Side-chain substitutions in a minibinder directed at a DUF3499 family protein

A tyrosine lying in a loop between two closely spaced cysteines is the most distinctive residue of this site, which also takes in strand residues, a helical stretch and a loop bearing consecutive prolines. The target is a DUF3499 family protein from Actinomycetota, possibly a single domain of it, and the binder has 87 residues. All structures and effects on binding described here are computational estimates, not measurements.

Target sequence: MAPNCYRCGKTASAWMAIDYQNRRVWLWDINITAPHEVLSALCRHHADHLAPPIKWTLFDRRNVTEMFQSDKESGAA

Starting binder sequence: HKNKQRLRIRRNLKPLKGPALRQRMPFNLGDMEVEVEFAFPRENMEKEMKKIVSEVISIIESSKISKKQKKETIENLKEGAEWPLSI

Predicted starting complex, target first:
């Protein structure tokens, strides 16, 4: 459940998937249920510095949940 | 007729310790769907990825999608396969 970063071997914090046909790269937090069983893992450092090729689109879905709904902030201004 | 021809290629899916590139390459090639799944340990990633890419290119070339689609798909595959290895 706590896989290792494929680049450095440190504890991963993200899942990565590559859609080769459509030039898309996806990142999700390691805590989500993976969409399929064959995903690569990245530590925070390598996920933060991920830079797909110029014509590719990165869909970074880490930290997306509650931060997109500001109305649910717990008292922060 | 929606054919259900599926080609499934699995390479080196044994349990791995340490860093490994794990990938699923799904391709929709018209009347054929191809799914390649692999896990390569860090020390083998480049060599094994080149082998998989060559095999998938042959499959794309033999498919029934248009020449334009073949060219685009092959270019995307090559770029996407090289990128994870370069960093």
């Amino acid at each position: 459940m706590a896989p290792n970063c494929y680049r450095c071997g440190k504890t991963a914090s993200a899942w990565m998937a590559i859609d080769y046909q459509n030039r898309r790269v996806w990142l999700w937090d390691i805590n989500i249920t993976a969409p399929h069983e064959v995903l690569s893992a990245l530590c925070r450092h390598h996920a933060d510095h991920l830079a797909p090729p110029i014509k590719w689109t990165l869909f970074d879905r880490r930290n997306v949940t509650e931060m997109f709904q500001s109305d649910k902030e717990s008292g922060a201004a | 007729h929606k054919n259900k021809q599926r080609l499934r290629i699995r390479r080196n899916l044994k349990p791995l310790k340490g860093p490994a590139l794990r990938q699923r390459m799904p391709f929709n090639l018209g009347d054929m769907e191809v799914e390649v799944e692999f896990a390569f340990p860090r020390e083998n990633m480049e060599k094994e990825m080149k082998k998989i890419v060559s095999e998938v290119i042959s499959i794309i070339e033999s498919s029934k999608i248009s020449k334009k689609q073949k060219k685009e798909t092959i270019e995307n595959l090559k770029e996407g396969a090289e990128w994870p290895l370069s960093i």

The binder initially meets the target mainly through its second strand and second helix. Every substitution is in the binder, and each mutant is built on and compared with the best design so far.

The Glu79Asp/Ala81Met mutant shows reduced predicted binding. In the second helix, binder Glu79 lies against target Pro53 and Trp56 and hydrogen-bonds to the latter. The shorter aspartate reaches only Pro53, while methionine, like alanine, merely grazes target Tyr20. Lost reach is a plausible cause, although the two effects cannot be separated.

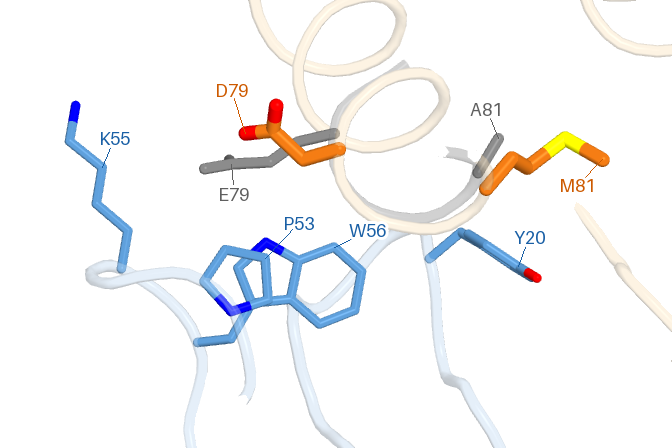
Glu79Asp and Ala81Met near target Tyr20, Pro53, Lys55 and Trp56, with old side chains gray, new ones orange and target residues blue. Here and below, any dashes link polar atoms that lie close in one sampled model; the text counts only contacts that most of the models share.

Ala20Leu is expected to leave the complex about as stable as before. This second-strand position only brushes target Tyr6, and leucine adds just a marginal contact with target Ser40. The extra bulk apparently finds little to cover and is not retained.

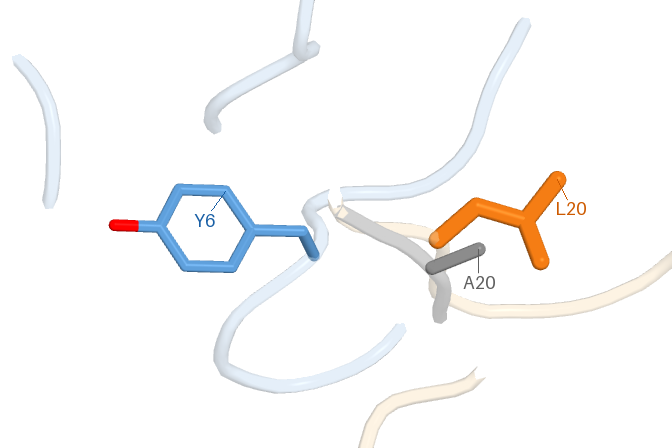
Ala20Leu beside target Tyr6.

When Arg22Gln is introduced, predicted binding is essentially unchanged. Glutamine gives up arginine's contact with target Leu39 but preserves the backbone hydrogen bonds to target Ser40. The strand's main chain therefore seems to matter more here than its charge. Arginine stays.

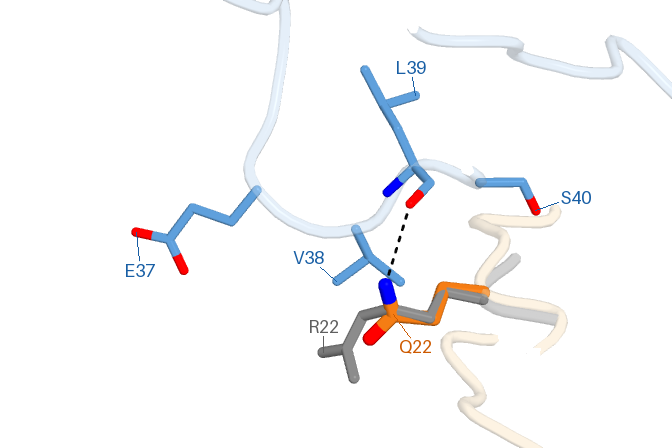
Arg22Gln with target Glu37, Val38, Leu39 and Ser40.

With Pro19Ser and Met49Arg, the binder is expected to bind less tightly. Its loop residue Pro19 rests against target Tyr6 and Gly9, whereas serine only skims Gly9. In the first helix, arginine loses methionine's faint contact with target Tyr20. Binder Gln23 and Arg24 also lose contacts, suggesting a loosened strand for which either polar replacement could be responsible.

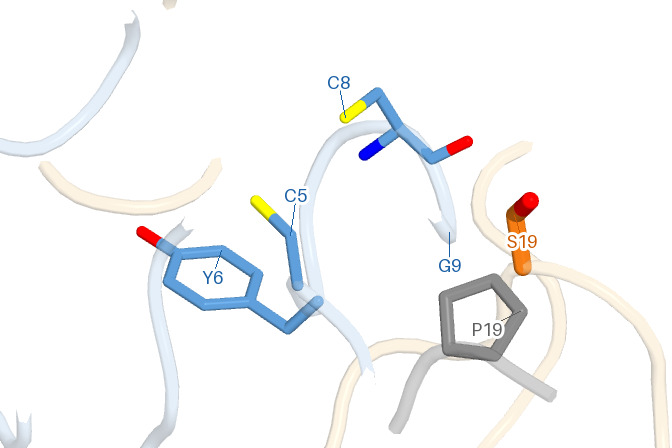
Pro19Ser near target Cys5, Tyr6, Cys8 and Gly9.

If Ile87Tyr is made, predicted binding goes up. Isoleucine at the binder's C terminus contacts only target Arg7. Tyrosine keeps that contact, extends to target Leu50, and forms hydrogen bonds with target Arg7 and the backbone of target His46. A long aromatic side chain with a polar tip appears to suit this mixed surface, and the substitution is carried forward.

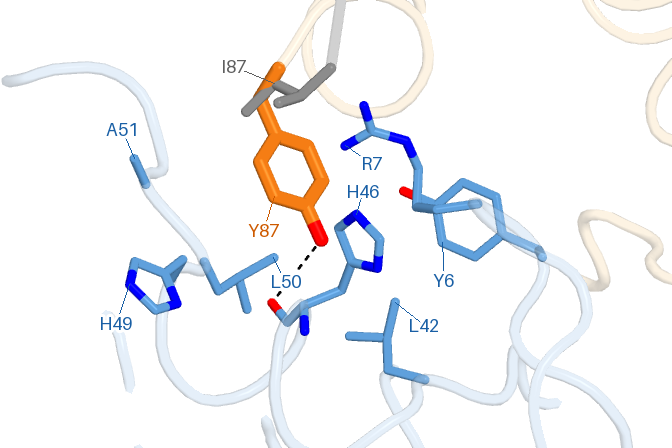
Ile87Tyr among target Tyr6, Arg7, Leu42, His46, His49, Leu50 and Ala51.

Ala81Ile shifts predicted binding unfavorably. Isoleucine makes fuller contact with target Tyr20 than alanine does, but binder Glu79 no longer lies against target Trp56, and binder Pro84 leaves target Ile18. Added bulk may disturb the seating of the second helix, costing more than the local contact gains.

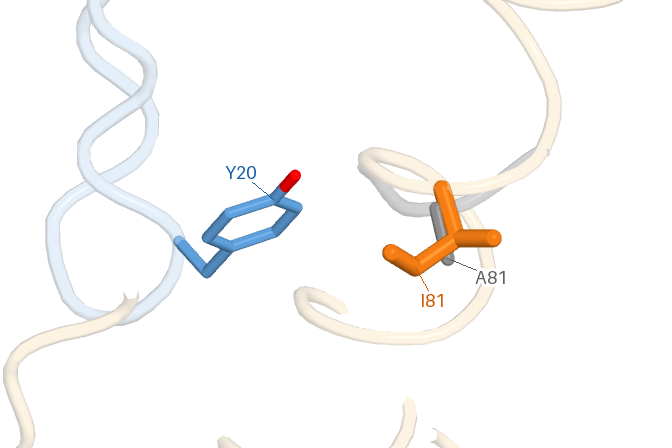
Ala81Ile beside target Tyr20.

The Leu21Gln mutant shows reduced binding in the model. Both side chains reach from the second strand to target Tyr6, although the neighboring binder Arg22 loses target Leu39. A polar amide is probably a poorer partner than leucine for the aromatic ring.

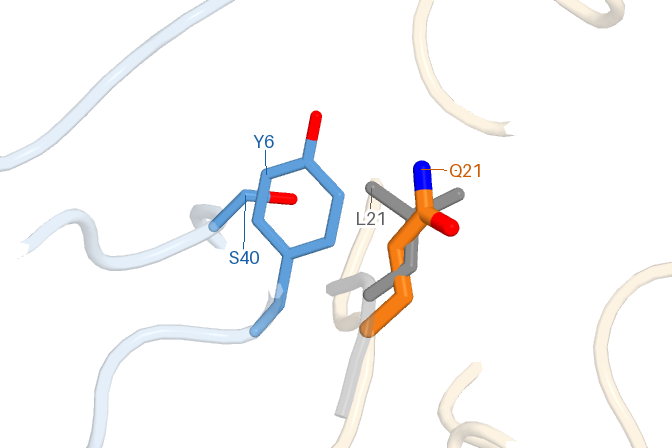
Leu21Gln with target Tyr6 and Ser40.

Pro19Ala together with Trp83Phe is expected to strengthen the complex. Binder Trp83 fills a hydrophobic pocket formed by target Ile18, Val25, Leu50, Ala51, Pro52 and Pro53. Phenylalanine sacrifices a hydrogen bond to the Ala51 backbone, but keeps the nonpolar contacts, adds target Met16 and bonds through its own backbone to target Arg7. Alanine retains target Tyr6 without Gly9, and binder Tyr87 loses its bond to target His46. The smaller ring may fit better, though neither substitution is tested alone. Both are carried forward.

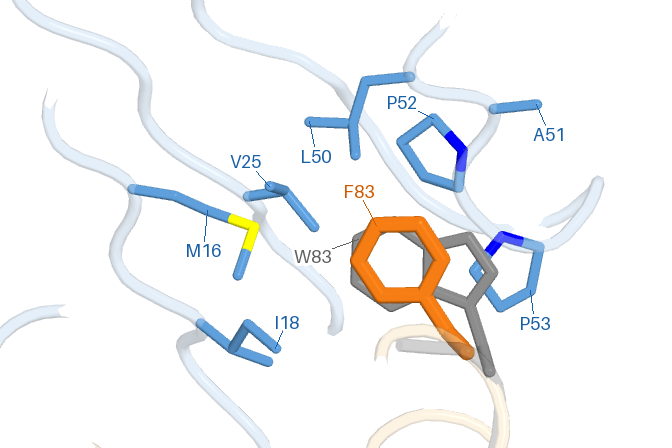
Trp83Phe among target Met16, Ile18, Val25, Leu50, Ala51, Pro52 and Pro53.

When Glu79Leu is introduced, predicted binding is greatly weakened, and the binder cannot be placed reliably on the target. Leucine cannot accept the hydrogen bond that glutamate takes from target Trp56. As with aspartate, losing that bond may matter, but the new contacts are too uncertain to interpret.

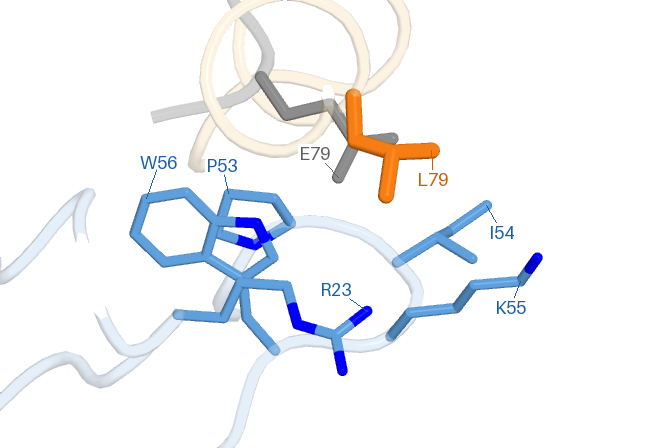
Glu79Leu near target Arg23, Pro53, Ile54, Lys55 and Trp56.

With Gln23Phe and Ala81Trp, the binder is expected to bind far less tightly. Binder Gln23 contacts target Ile18 and hydrogen-bonds to target Tyr20 and Ser40. Phenylalanine does none of this, and both new rings only graze Tyr20. A new salt bridge from binder Glu79 to target Lys55 does not compensate. The lost polar bonds and the bulk at position 81 may both contribute.

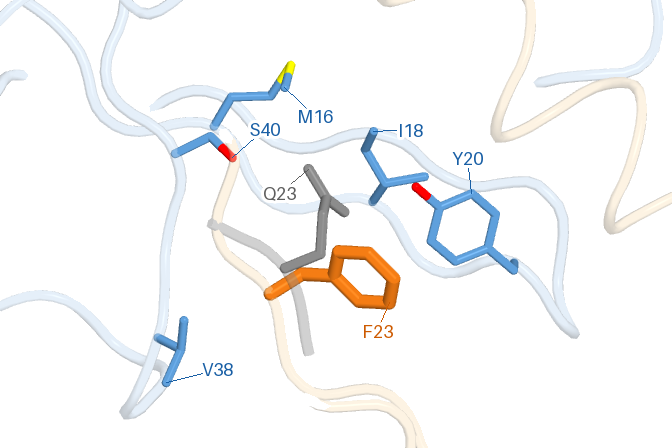
Gln23Phe with target Met16, Ile18, Tyr20, Val38 and Ser40.

If Arg22Ile and Glu37Arg are made together, predicted binding goes down. Isoleucine preserves the backbone bonds to target Ser40 and adds contact with target Val38. In the binder's third strand, arginine replaces a like-charge approach to the target's own Glu37 with a salt bridge. Both changes look favorable, so the contacts do not explain the result.

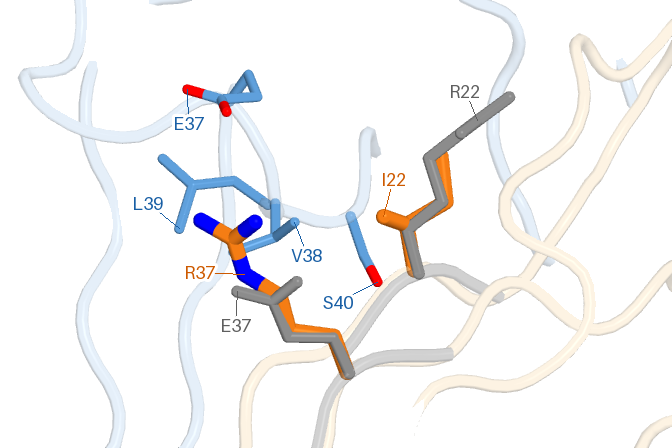
Arg22Ile and Glu37Arg near target Glu37, Val38, Leu39 and Ser40.

Pro26Phe shifts predicted binding sharply downward. The second-strand proline only brushes target Gln21, whereas with phenylalanine the binder docks differently, placing the ring against target Ala51, Pro52 and Leu58 and pairing its backbone with Leu58. Proline lacks an amide hydrogen, so it may normally prevent this alternative strand pairing.

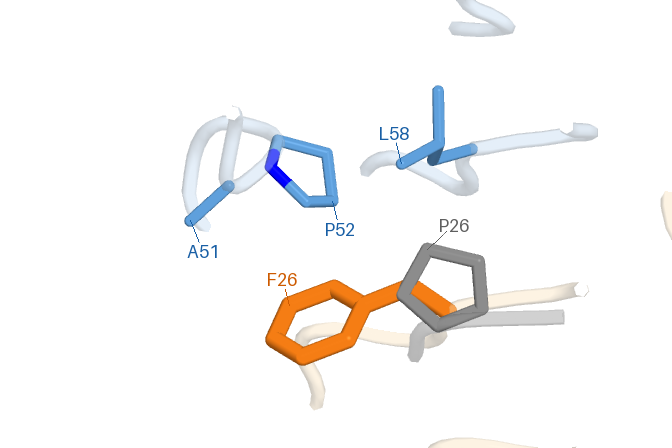
Pro26Phe with target Ala51, Pro52 and Leu58, the old binder overlaid on the new pose.

The Gln23Asn/Pro84Leu mutant shows improved predicted binding. Asparagine loses target Ile18 but keeps the hydrogen bonds to target Tyr20 and Ser40. Leucine retains proline's contacts with target Tyr6 and Ile18, including the backbone bond to Tyr6, and may suit the second helix better. Elsewhere, binder Arg10 forms a salt bridge with target Glu37, and binder Leu13 meets target Val38. The gain cannot be assigned to either substitution, and both are carried forward.

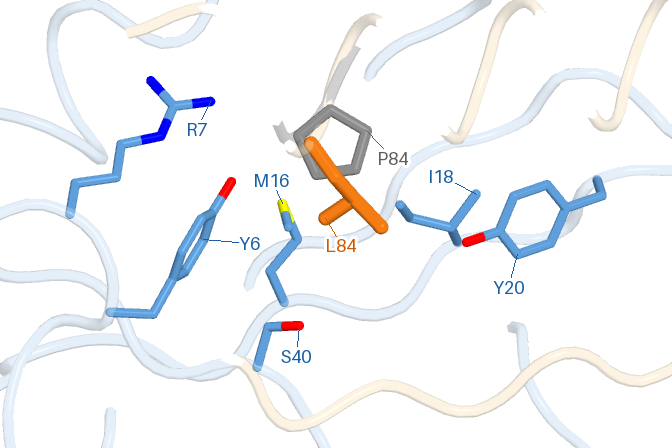
Pro84Leu with target Tyr6, Arg7, Met16, Ile18, Tyr20 and Ser40.

Arg42Phe combined with Phe83Tyr is expected to weaken the complex considerably. In the first helix, phenylalanine cannot reproduce arginine's hydrogen bond to the backbone of target Arg7. Tyrosine stays in the pocket and gains a backbone bond to Arg7, but loses target Met16 and Val25. Its hydroxyl may be unwelcome in these nonpolar surroundings, although the lost arginine could matter as much.

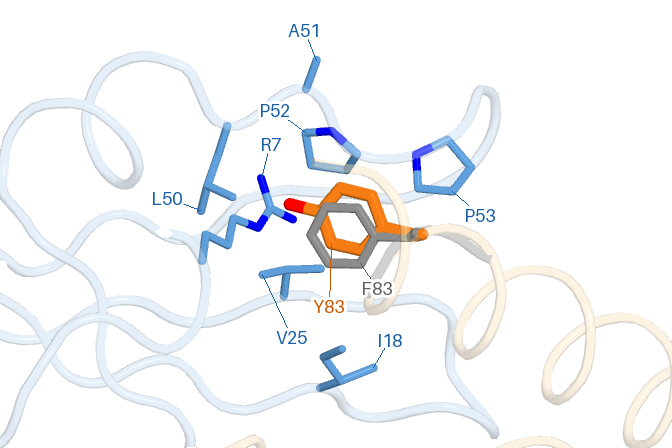
Phe83Tyr among target Arg7, Ile18, Val25, Leu50, Ala51, Pro52 and Pro53.

When Leu13Ala is introduced, predicted binding is weakened. This loop leucine touches target Val38, whereas alanine makes no persistent contact. The salt bridge between binder Arg10 and target Glu37 also disappears, suggesting that leucine helps hold this edge of the interface in place.

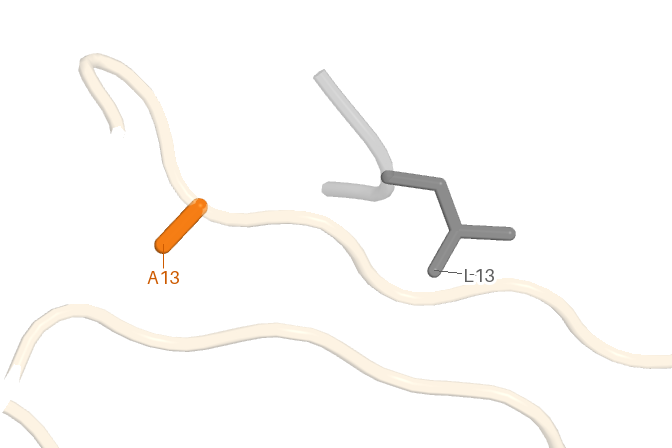
Leu13Ala, with the old binder overlaid on the new pose and no target residue near enough to draw.

With Leu77Ile and Gly80Arg, the binder is expected to bind much less tightly, and no dependable docking emerges. In the second helix, Leu77 rests against target Tyr20, while Gly80 lightly touches target Tyr20 and Trp56. Arginine may not fit there, and isoleucine's branching may disturb the helix, but neither explanation is isolated.

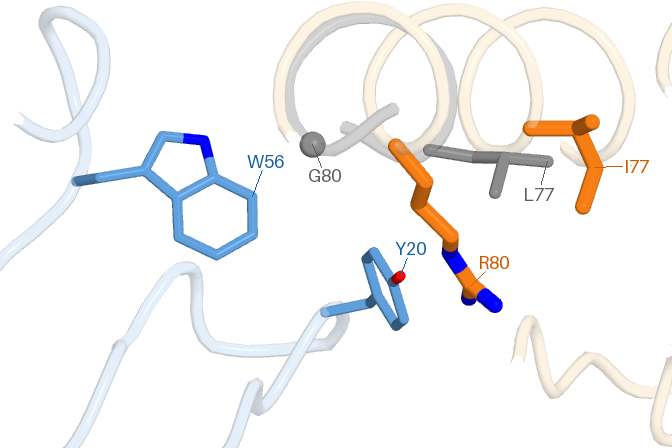
Leu77Ile and Gly80Arg near target Tyr20 and Trp56.

If Pro26His and Asn76Phe are made, predicted binding falls steeply. The binder again docks differently, with histidine against target Ala51, Pro52 and Leu58 and backbone-paired to Leu58. Asn76, in the second helix, hydrogen-bonds to the backbone of target Tyr20 and Gln21, whereas phenylalanine finds no stable partner. Because Pro26Phe alone causes a similar rearrangement, losing proline may be sufficient.

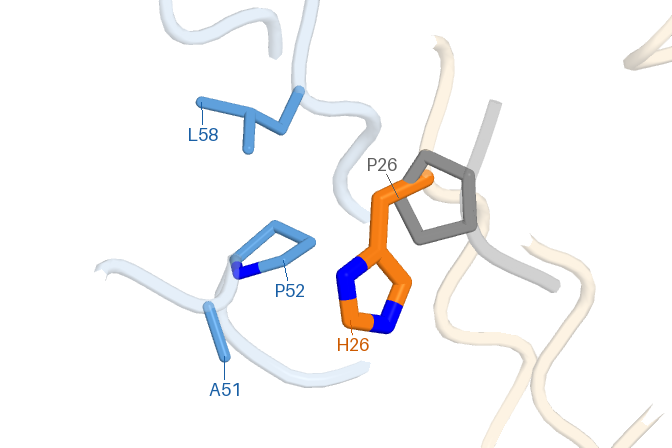
Pro26His with target Ala51, Pro52 and Leu58, the old binder overlaid on the new pose.

Phe27Leu with Glu79Met shifts predicted binding unfavorably. In the second strand, leucine keeps target Gln21 but loses phenylalanine's contact with target Tyr20. Methionine lies along target Pro53 and Trp56 without glutamate's hydrogen bond. This fits the other replacements of Glu79, although the missing aromatic ring may share the cost.

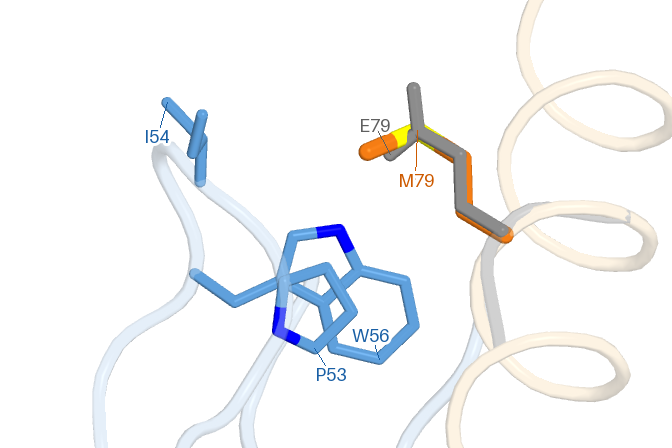
Glu79Met near target Pro53, Ile54 and Trp56.

The best design overall carries Pro19Ala, Gln23Asn, Trp83Phe, Pro84Leu and Ile87Tyr. It is predicted to bind far better than the starting design, with a confidently modelled interface.

Final binder sequence: HKNKQRLRIRRNLKPLKGAALRNRMPFNLGDMEVEVEFAFPRENMEKEMKKIVSEVISIIESSKISKKQKKETIENLKEGAEFLLSY

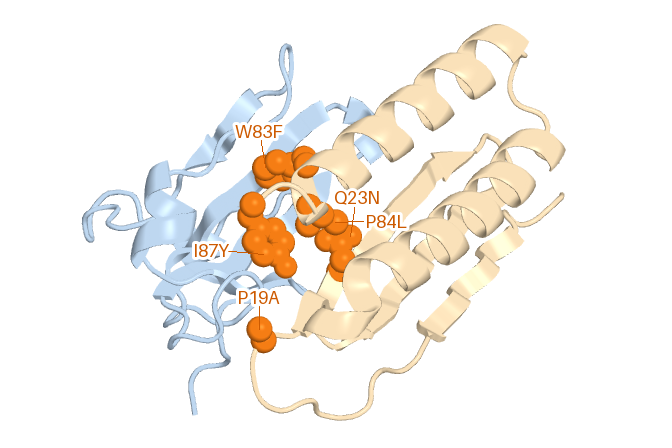
The final complex, with the target pale blue, the binder pale orange and side chains that differ from the start shown as orange spheres.

The predictions favor a binder that fills the target pocket spanning Met16, Ile18, Val25 and Leu50 through Pro53 with a nonpolar aromatic ring, here binder Phe83. Around target Tyr6 they favor hydrophobic side chains at binder positions 19, 21 and 84, with tyrosine at 87 also covering target Arg7. Binder Met25, Phe27 and Leu77 cover target Tyr20, and binder Leu13 supports the edge at target Val38.

The favored polar contacts run from binder Glu79 to target Trp56, from a binder amide at 23 to target Tyr20 and Ser40, and from binder Arg42 and Asn76 to the target backbone, although only Glu79 is tested alone. Binder position 22 bonds to target Ser40 through its backbone and, like position 20, tolerates some variation. The predictions argue against replacing binder Pro26, enlarging Ala81 or, less certainly, Gly80, making Leu21 polar, and trading these hydrogen-bonding side chains for hydrophobic bulk.